# Redesigning a nanobody against a serine/threonine-protein phosphatase

The nanobody covered a mostly loop-built surface of a eukaryotic serine/threonine-protein phosphatase, where charged residues lay beside aromatic and aliphatic side chains from short helical stretches. All structures and binding effects here were computed, and none was measured in an experiment.

Target sequence: MAPLDLDKYVEIARLCKYLPENDLKRLCDYVCDLLLEESNVQPVSTPVTVCGDIHGQFYDLCELFRTGGQVPDTNYIFMGDFVDRGYYSLETFTYLLALKAKWPDRITLLRGNHESRQITQVYGFYDECQTKYGNANAWRYCTKVFDMLTVAALIDEQILCVHGGLSPDIKTLDQIRTIERNQEIPHKGAFCDLVWSDPEDVDTWAISPRGAGWLFGAKVTNEVKLRTKFALALFCLDSHFPSLAVAGLISIQNII

Starting nanobody: EVQLVESGGGTVQPGGSLRLSCEVSGTDFHMDSHGWDRQAPGKQRELVATILIFGDTEYADSVKGRFAISRDKDKNTVYLEMNNLKPEDTAVYYCDVNERDRRSIRFKKSWGQGTQVTVSS

Here is the predicted structure of the unmutated complex.
């Protein structure tokens, strides 16, 4: 079997082009193997740049790299929500996968609530794959990758990054580490909460108006910080601003 | 800016049917929950139906089995099918959206201007 030409994949993706279907399958399988070795709480060292929602905004991703630096020169955490809403979700995700494949130690991909079968069937990515390839195979290859994406990152053992927020079922980082992530995101429970919860001006916990995850308040955040001694970083709070894809770019040089 | 435009109201005899429509813009339609409220003269506004992001629906007891909420993701449109209408269903019906307010980082419910439904003998 011929080895993957990762340089070629990065160059194709950089031009906002999607790969031939078989090449996408091979890239997805390769990245799945890489992600198998990552933990549910992936350790990351500073300096690192943390990026929020992209939602298929390919040219905003390119601008993010111009502003924040190119992979591998800059170390990145992407906080999920790579697909849906935007016109170029396939090209955007392919570019991130190619970069991950080529420089696995310089890019960390977290799972957002949009990296799921149910959400992508409703919110654009499935239809995009059908239109561009004429079948659902590309979508199936990508959803296998979604299931392998890590749930959280821990920067310098001090800052916990998670797409959505906290869960009443999670008191310790070890409870995140024991989640079986290789599945569709459930509609309830701890895994669901980590990608669907929202912070809110409430005392502790409240039922989420979305019907997924929880609302959590400052007392919950403070309790977790005291119990774990880690700060919490939530960078996807404003997923309702689709035209502001680079708004979540935060460079973290050191933690003193 | 959030805009909700209701249509489909009117006058109907008891036992009749109506279908309300609501076009939603200025929000992230597919990530929000949607619903219908109603307000009869001299009464408080009440929640009638809700559809959550995964498609689960909830109804007020007074309309359960007679009303059905649905939506069309391609048209950013929410529907309320009302069957076997009764005089007590007479009200102004408001479409609602419960969205994540980016400025206050909290959920905010917004309503349209409403559409009148009158059920009369």
């Amino acid at each position: 079997m011929a080895p993957l030409d990762l340089d070629k994949y990065v160059e194709i993706a950089r031009l906002c082009k999607y790969l031939p279907e078989n090449d996408l399958k091979r890239l997805c399988d390769y990245v799945c193997d890489l992600l198998l070795e990552e933990s549910n709480v992936q350790p990351v060292s500073t300096p690192v740049t943390v990026c929020g929602d992209i939602h298929g905004q390919f040219y905003d991703l390119c601008e993010l790299f111009r502003t924040g630096g190119q992979v591998p020169d800059t170390n990145y955490i992407f906080m999920g929500d790579f697909v849906d809403r935007g016109y170029y979700s396939l090209e955007t995700f392919t570019y991130l996968l190619a970069l991950k494949a080529k420089w696995p130690d310089r890019i960390t991909l977290l799972r957002g609530n949009h990296e799921s079968r149910q959400i992508t069937q409703v919110y654009g990515f499935y239809d995009e794959c059908q239109t561009k390839y004429g079948n659902a195979n590309a979508w199936r290859y990508c959803t296998k990758v979604f299931d392998m994406l890590t749930v959280a990152a821990l920067i310098d053992e001090q800052i916990l990054c998670v797409h959505g927020g906290l869960s009443p079922d999670i008191k310790t980082l070890d409870q995140i580490r024991t989640i079986e992530r290789n599945q569709e995101i459930p509609h309830k429970g701890a895994f669901c909460d980590l990608v669907w919860s929202d912070p809110e001006d409430v005392d502790t916990w409240a039922i989420s108006p979305r019907g997924a995850g929880w609302l959590f308040g400052a007392k919950v955040t403070n309790e977790v910080k005291l119990r774990t001694k880690f700060a919490l970083a939530l960078f996807c709070l404003d997923s309702h601003f689709p035209s502001l894809a680079v708004a979540g770019l935060i460079s973290i040089q050191n933690i003193i | 800016e959030v805009q909700l435009v209701e249509s489909g109201g009117g006058t109907v005899q008891p036992g009749g049917s109506l279908r309300l429509s609501c076009e939603v813009s200025g929000t992230d339609f597919h990530m929000d929950s949607h619903g219908w409220d109603r307000q009869a003269p001299g009464k408080q506004r009440e929640l009638v139906a809700t559809i959550l992001i995964f498609g689960d629906t909830e109804y007020a007891d007074s309309v359960k089995g007679r009303f059905a909420i649905s939506r069309d993701k391609d048209k950013n449109t929410v529907y309320l099918e009302m069957n076997n209408l009764k005089p007590e269903d007479t009200a102004v019906y408001y479409c609602d959206v419960n969205e994540r307010d980016r400025r206050s980082i909290r959920f905010k419910k917004s309503w349209g201007q409403g559409t009148q439904v009158t059920v009369s003998s």

Numbering runs sequentially along each chain, without an antibody scheme. Each variant was built on the best design so far, the current lead, and compared with it. Replacements were always in the nanobody.

## 1. Arg106Asp

Arg106 in CDR3 lay against the target's Glu200. With aspartate there, predicted binding was greatly reduced, and the starting design remained the lead. No reliable pose emerged, but putting a negative charge beside the target's acidic Glu200 and Asp201 plausibly caused repulsion.

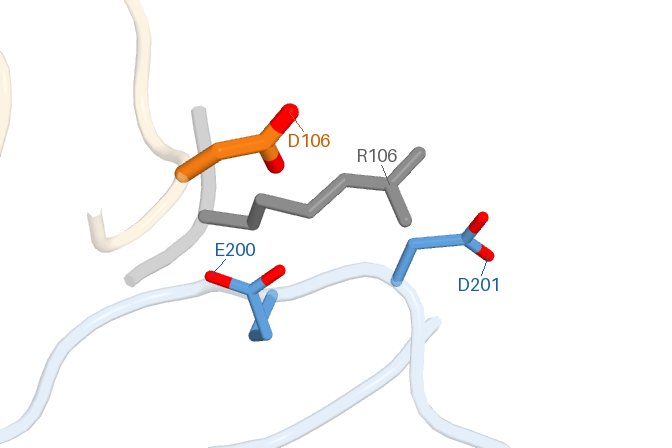
Arg106Asp near Glu200 and Asp201, with the old side chain gray, the new one orange and target residues blue. The close-ups each come from a single predicted structure, whose polar contacts are dashed; a bond that most other predictions lack is treated as absent in the text.

## 2. Met31Phe and Arg100Tyr

Met31 in CDR1 rested on the target's His114, Tyr123 and Trp196, while Arg100 in CDR3 formed salt bridges to Asp198 and Glu200. Predicted binding was essentially unchanged, and the pair was dropped.

Phe31 kept methionine's contacts and added Ile119. Tyr100 lost the salt bridges but still touched Asp198 and hydrogen-bonded to the Pro199 backbone. Either both replacements were tolerated or their effects cancelled.

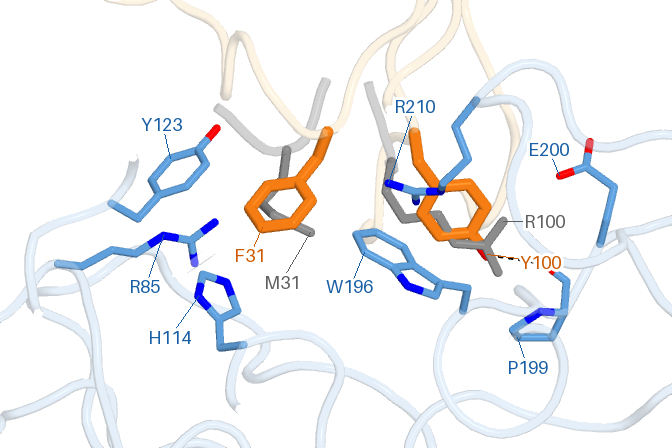
Met31Phe and Arg100Tyr with target His114, Tyr123, Trp196, Pro199 and Glu200.

## 3. Arg102Tyr

Arg102 in CDR3 contacted the target's Asp238 and Phe241. The replacement was predicted to stabilize the complex, and this variant became the lead.

Tyr102 lay along Asp238, Ser239 and His240. Arginine had made no salt bridge here, so a neutral residue may have suited the spot better than an unpaired charge.

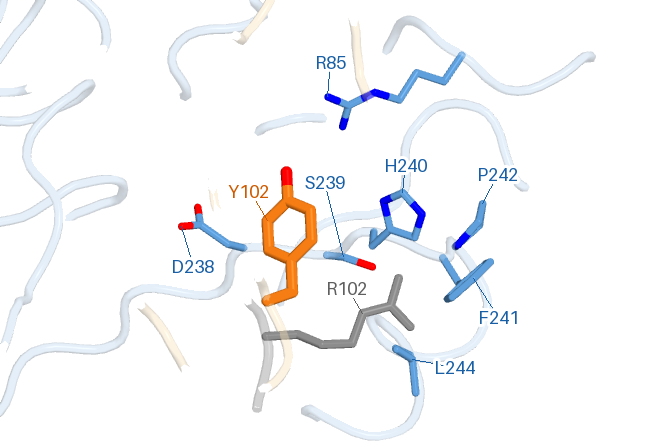
Arg102Tyr beside target Asp238, Ser239, His240 and Phe241.

## 4. Asp28Tyr and Ile53Leu

Asp28 in CDR1 formed a salt bridge with the target's Arg85. Ile53 in CDR2 touched Trp196, Arg210 and Ala212, with a backbone-to-backbone hydrogen bond to Arg210. The variant ranked about level with the current lead and was not kept.

Tyr28 traded the salt bridge for packing against Arg85, Phe241 and Pro242, plus hydrogen bonds to Tyr123 and Pro242, which may have compensated. Leu53 lost Ala212 but preserved the backbone bond.

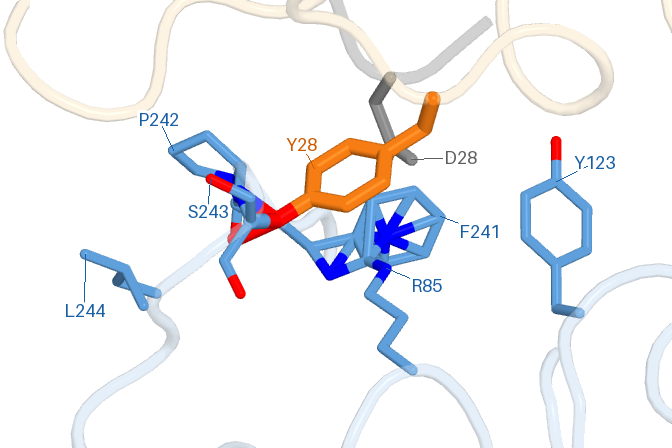
Asp28Tyr among target Arg85, Tyr123, Phe241 and Pro242.

## 5. Ile53Val and Phe107Ile

Along with Ile53, this variant changed Phe107 in CDR3, which sat against the target's Asp198, Pro209, Arg210 and Leu215. Together the replacements were predicted to destabilize the complex and were discarded.

Val53 no longer reached Ala212, nor Ile107 Leu215. The nanobody's Met31 and Arg100 also lost hydrogen bonds. Smaller side chains probably filled the surface less well, though neither was tested alone.

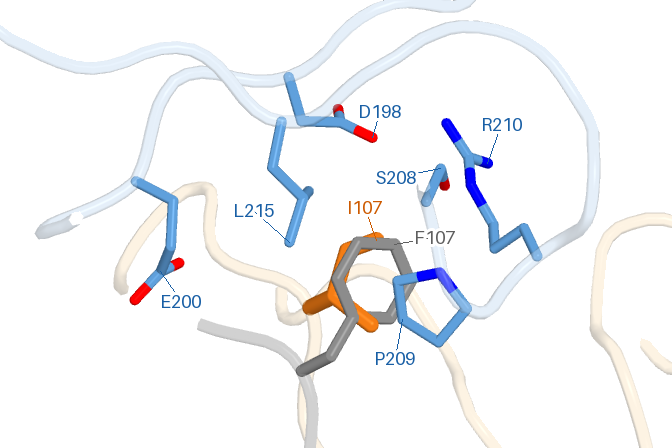
Phe107Ile beside target Asp198, Pro209, Arg210 and Leu215.

## 6. Met31Gln and Tyr102Phe

In the current lead, Met31 nestled among the target's His114, Ile119, Tyr123 and Trp196, and Tyr102 lay along Asp238 to His240. By the model, this variant was less likely to bind, so the lead stood.

Gln31 only grazed Arg85 and Tyr123, and Phe102 retained just His240. A polar amide was probably a poor match for the largely hydrophobic pocket, although the missing tyrosine hydroxyl may also have contributed.

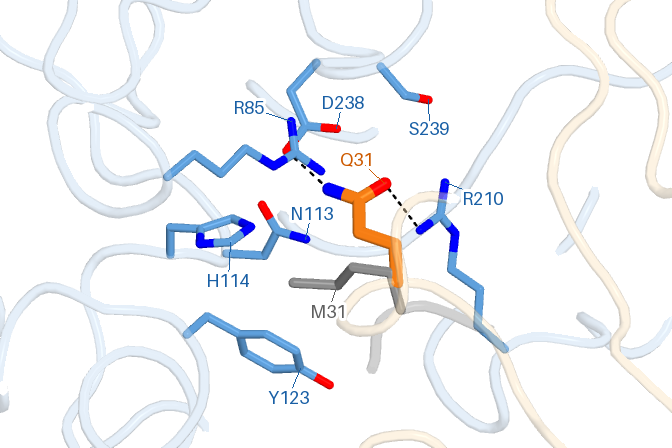
Met31Gln with target Arg85, His114, Tyr123 and Arg210.

## 7. Arg100Tyr and Ile105Leu

Arg100 paired with the target's Asp198 and Glu200 but also sat near the like-charged Arg210. Ile105 in CDR3 merely brushed Pro199 and Glu200. Predicted binding stayed about the same, and neither replacement was carried forward.

Tyr100 packed against Asp198 and Pro199 and kept the hydrogen bond to the latter's backbone, while Leu105 stayed peripheral. Better packing and relief from Arg210 may have offset the lost salt bridges.

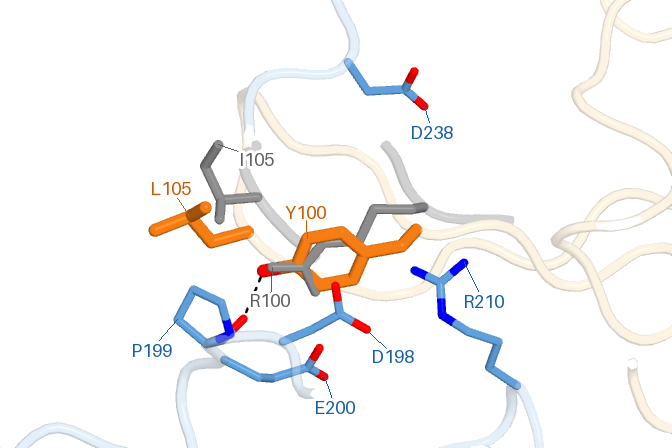
Arg100Tyr and Ile105Leu near target Asp198, Pro199, Glu200 and Arg210.

## 8. Arg106Asn and Phe107Tyr

Arg106 touched the target's Glu200 and formed a salt bridge with Asp201, while Phe107 rested on Asp198, Pro209, Arg210 and Leu215. The variant ranked lower and was set aside.

Tyr107 kept that packing and added hydrogen bonds to Asp198, Arg210 and Glu200, but Asn106 lost Asp201. Given the first variant, removing the positive charge seemed the likelier cause, though tyrosine could not be excluded.

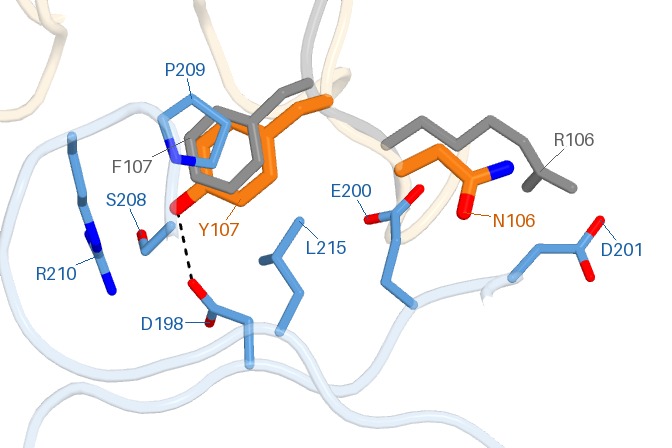
Arg106Asn and Phe107Tyr with target Asp198, Glu200, Asp201, Arg210 and Leu215.

## 9. Phe54Asn and Arg106Asn

Phe54 in CDR2 sat among the target's Gln118, His187, Trp196 and Ala212, and Arg106 paired with Asp201. Predicted binding was sharply reduced, leaving the current lead in place.

The model found no dependable pose. Arg106Asn had been part of a milder loss in the previous variant, which suggested that exchanging the ring at 54 for a small polar group added to the damage.

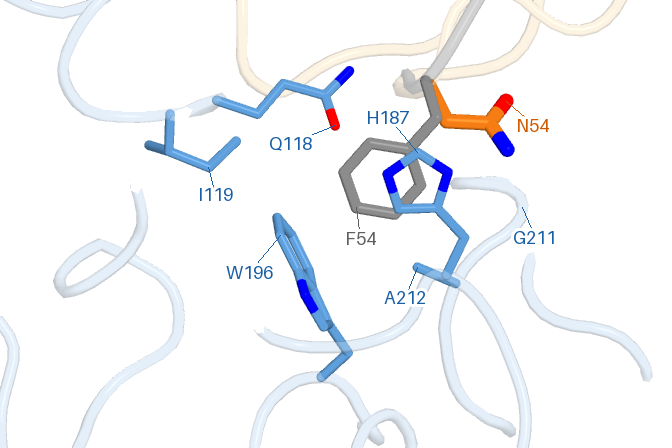
Phe54Asn, laid onto the earlier design's pose, near target Gln118, His187, Trp196 and Ala212.

## 10. Asp28Glu and Phe54Trp

These replacements enlarged Asp28, the partner of the target's Arg85, and Phe54, in its pocket beside Trp196. The ranking hardly moved, and the lead was retained.

Glu28 kept the salt bridge and touched Tyr123, but approached the like-charged Asp238. Trp54 held His187, Trp196 and Ala212 while losing Gln118, and the nanobody's Met31 lost some contacts. Conserving the charge and the aromatic character apparently sufficed.

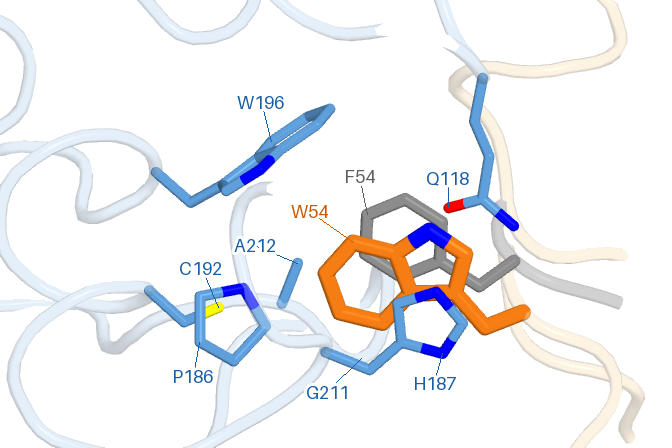
Phe54Trp among target Gln118, His187, Trp196 and Ala212.

## 11. Phe54Ile and Tyr102Thr

Phe54, against the target's His187 and Trp196, and Tyr102, along Asp238 to His240, both became beta-branched residues. The model rated this variant far less likely to bind, and it was dropped.

No trustworthy pose was available to explain why. The result fitted a need for a broad ring at 54, beyond hydrophobicity alone, but Thr102 could have shared the blame.

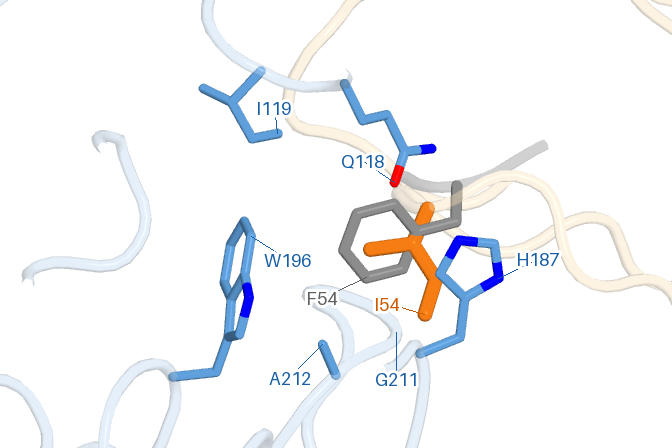
Phe54Ile near target Gln118, Ile119, His187 and Trp196.

## 12. His30Phe and Ile53Leu

His30 in CDR1 lay on the target's Val122 and Tyr123, and Ile53 on Trp196, Arg210 and Ala212. Predicted binding improved, and both replacements entered the lead.

Phe30 extended to Ile119 and kept a backbone hydrogen bond to Tyr123, which the nanobody's framework Lys73 now also touched. Leu53 again lost Ala212. A nonpolar ring on this hydrophobic helical patch was a plausible source of the gain, but it was not tested separately.

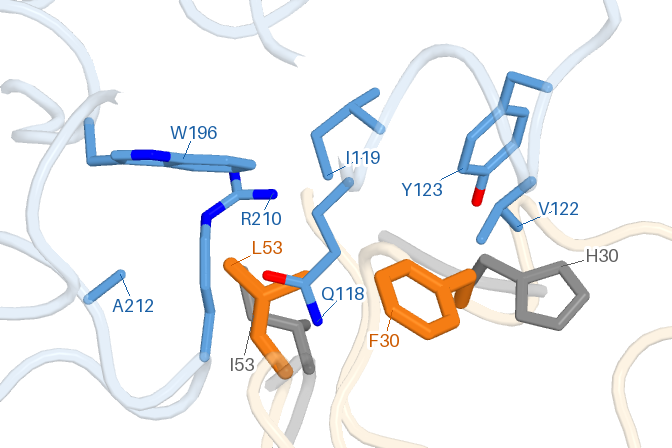
His30Phe and Ile53Leu with target Ile119, Val122, Tyr123, Trp196 and Arg210.

## 13. Leu52Tyr and Asn98His

Leu52 in CDR2 contacted the target's Arg210 and Gly211, and Asn98 in CDR3 touched Pro209. This pair ranked higher and became the current lead.

Tyr52 spanned Pro209, Arg210 and Gly211, His98 stayed on Pro209, and the nanobody's Phe30 gained Gln118. Flat rings often pack well against proline and exposed backbone, so fuller coverage of this loop may have helped. The credit could not be divided.

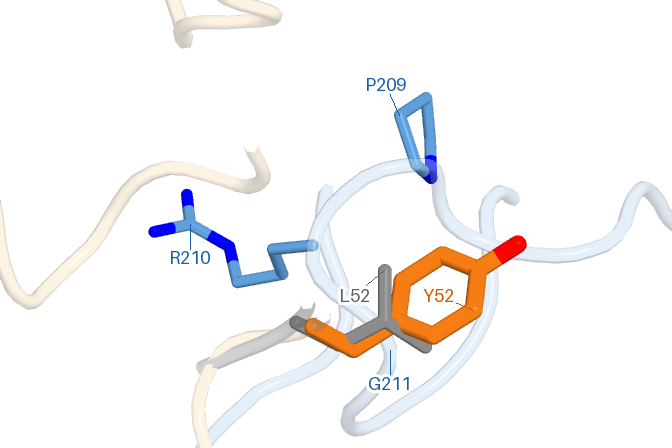
Leu52Tyr against target Pro209, Arg210 and Gly211.

## 14. Tyr102Leu

By now Tyr102 touched only the target's Leu237. Leucine left predicted binding roughly unchanged and was not adopted.

Leu102 made no consistent target contact, so the ring seemed dispensable in this background. The earlier gain here may have owed as much to removing arginine as to adding tyrosine.

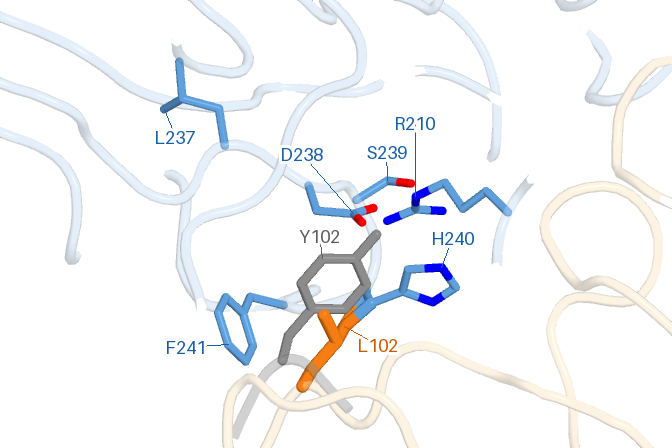
Tyr102Leu near target Leu237, Asp238, Ser239 and His240.

## 15. Asp28Ile

Asp28 formed its salt bridge with the target's Arg85, hydrogen-bonded to Tyr123 and touched His240. Isoleucine was predicted to destabilize the complex and was not kept.

Ile28 had no lasting contact with the target, and the nanobody's Phe30 lost Gln118 and Ile119. Unlike glutamate or tyrosine, isoleucine offered no substitute interactions, which probably loosened CDR1.

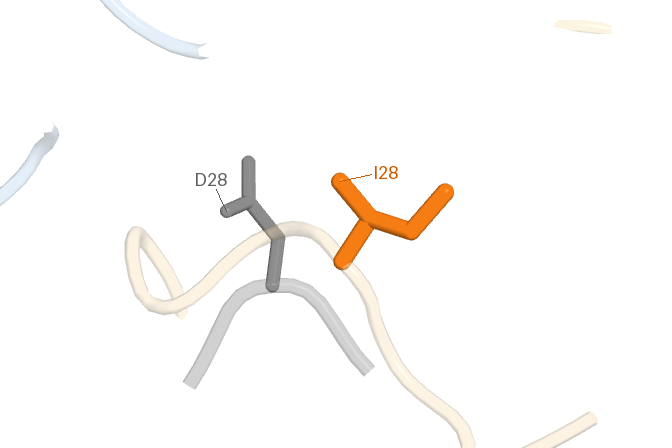
Asp28Ile, with the previous binder laid onto the new pose.

## What the predictions favored

The best design was variant 13, carrying His30Phe, Leu52Tyr, Ile53Leu, Asn98His and Arg102Tyr. It ranked far higher than the start, although its predicted interface was only moderately confident.

Final nanobody: EVQLVESGGGTVQPGGSLRLSCEVSGTDFFMDSHGWDRQAPGKQRELVATIYLFGDTEYADSVKGRFAISRDKDKNTVYLEMNNLKPEDTAVYYCDVHERDYRSIRFKKSWGQGTQVTVSS

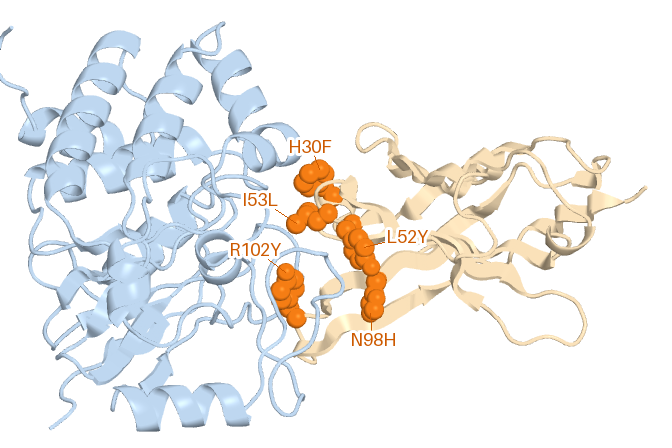
The final complex, with the target pale blue, the nanobody pale orange and changed side chains as orange spheres.

The predictions favored nonpolar packing on the target's Ile119, Val122, Tyr123 and Trp196, with phenylalanine at nanobody position 30, methionine or phenylalanine at 31 and an aromatic ring at 54. Around the target's Pro209 to Gly211 loop, they favored Tyr52, His98, Phe107 and leucine or isoleucine at 53. Much of this evidence came from paired replacements.

Charge mattered selectively. The model preferred Arg106 beside the target's Glu200 and Asp201, and an acid or tyrosine at nanobody position 28 facing Arg85. Position 100 accepted arginine or tyrosine, while 102 did well with tyrosine or leucine.

The clearest things to avoid were aspartate at 106 and isoleucine at 28, each unfavorable alone. Paired results also argued against asparagine at 106, glutamine at 31, a nonaromatic residue at 54, and shrinking 53 and 107 together.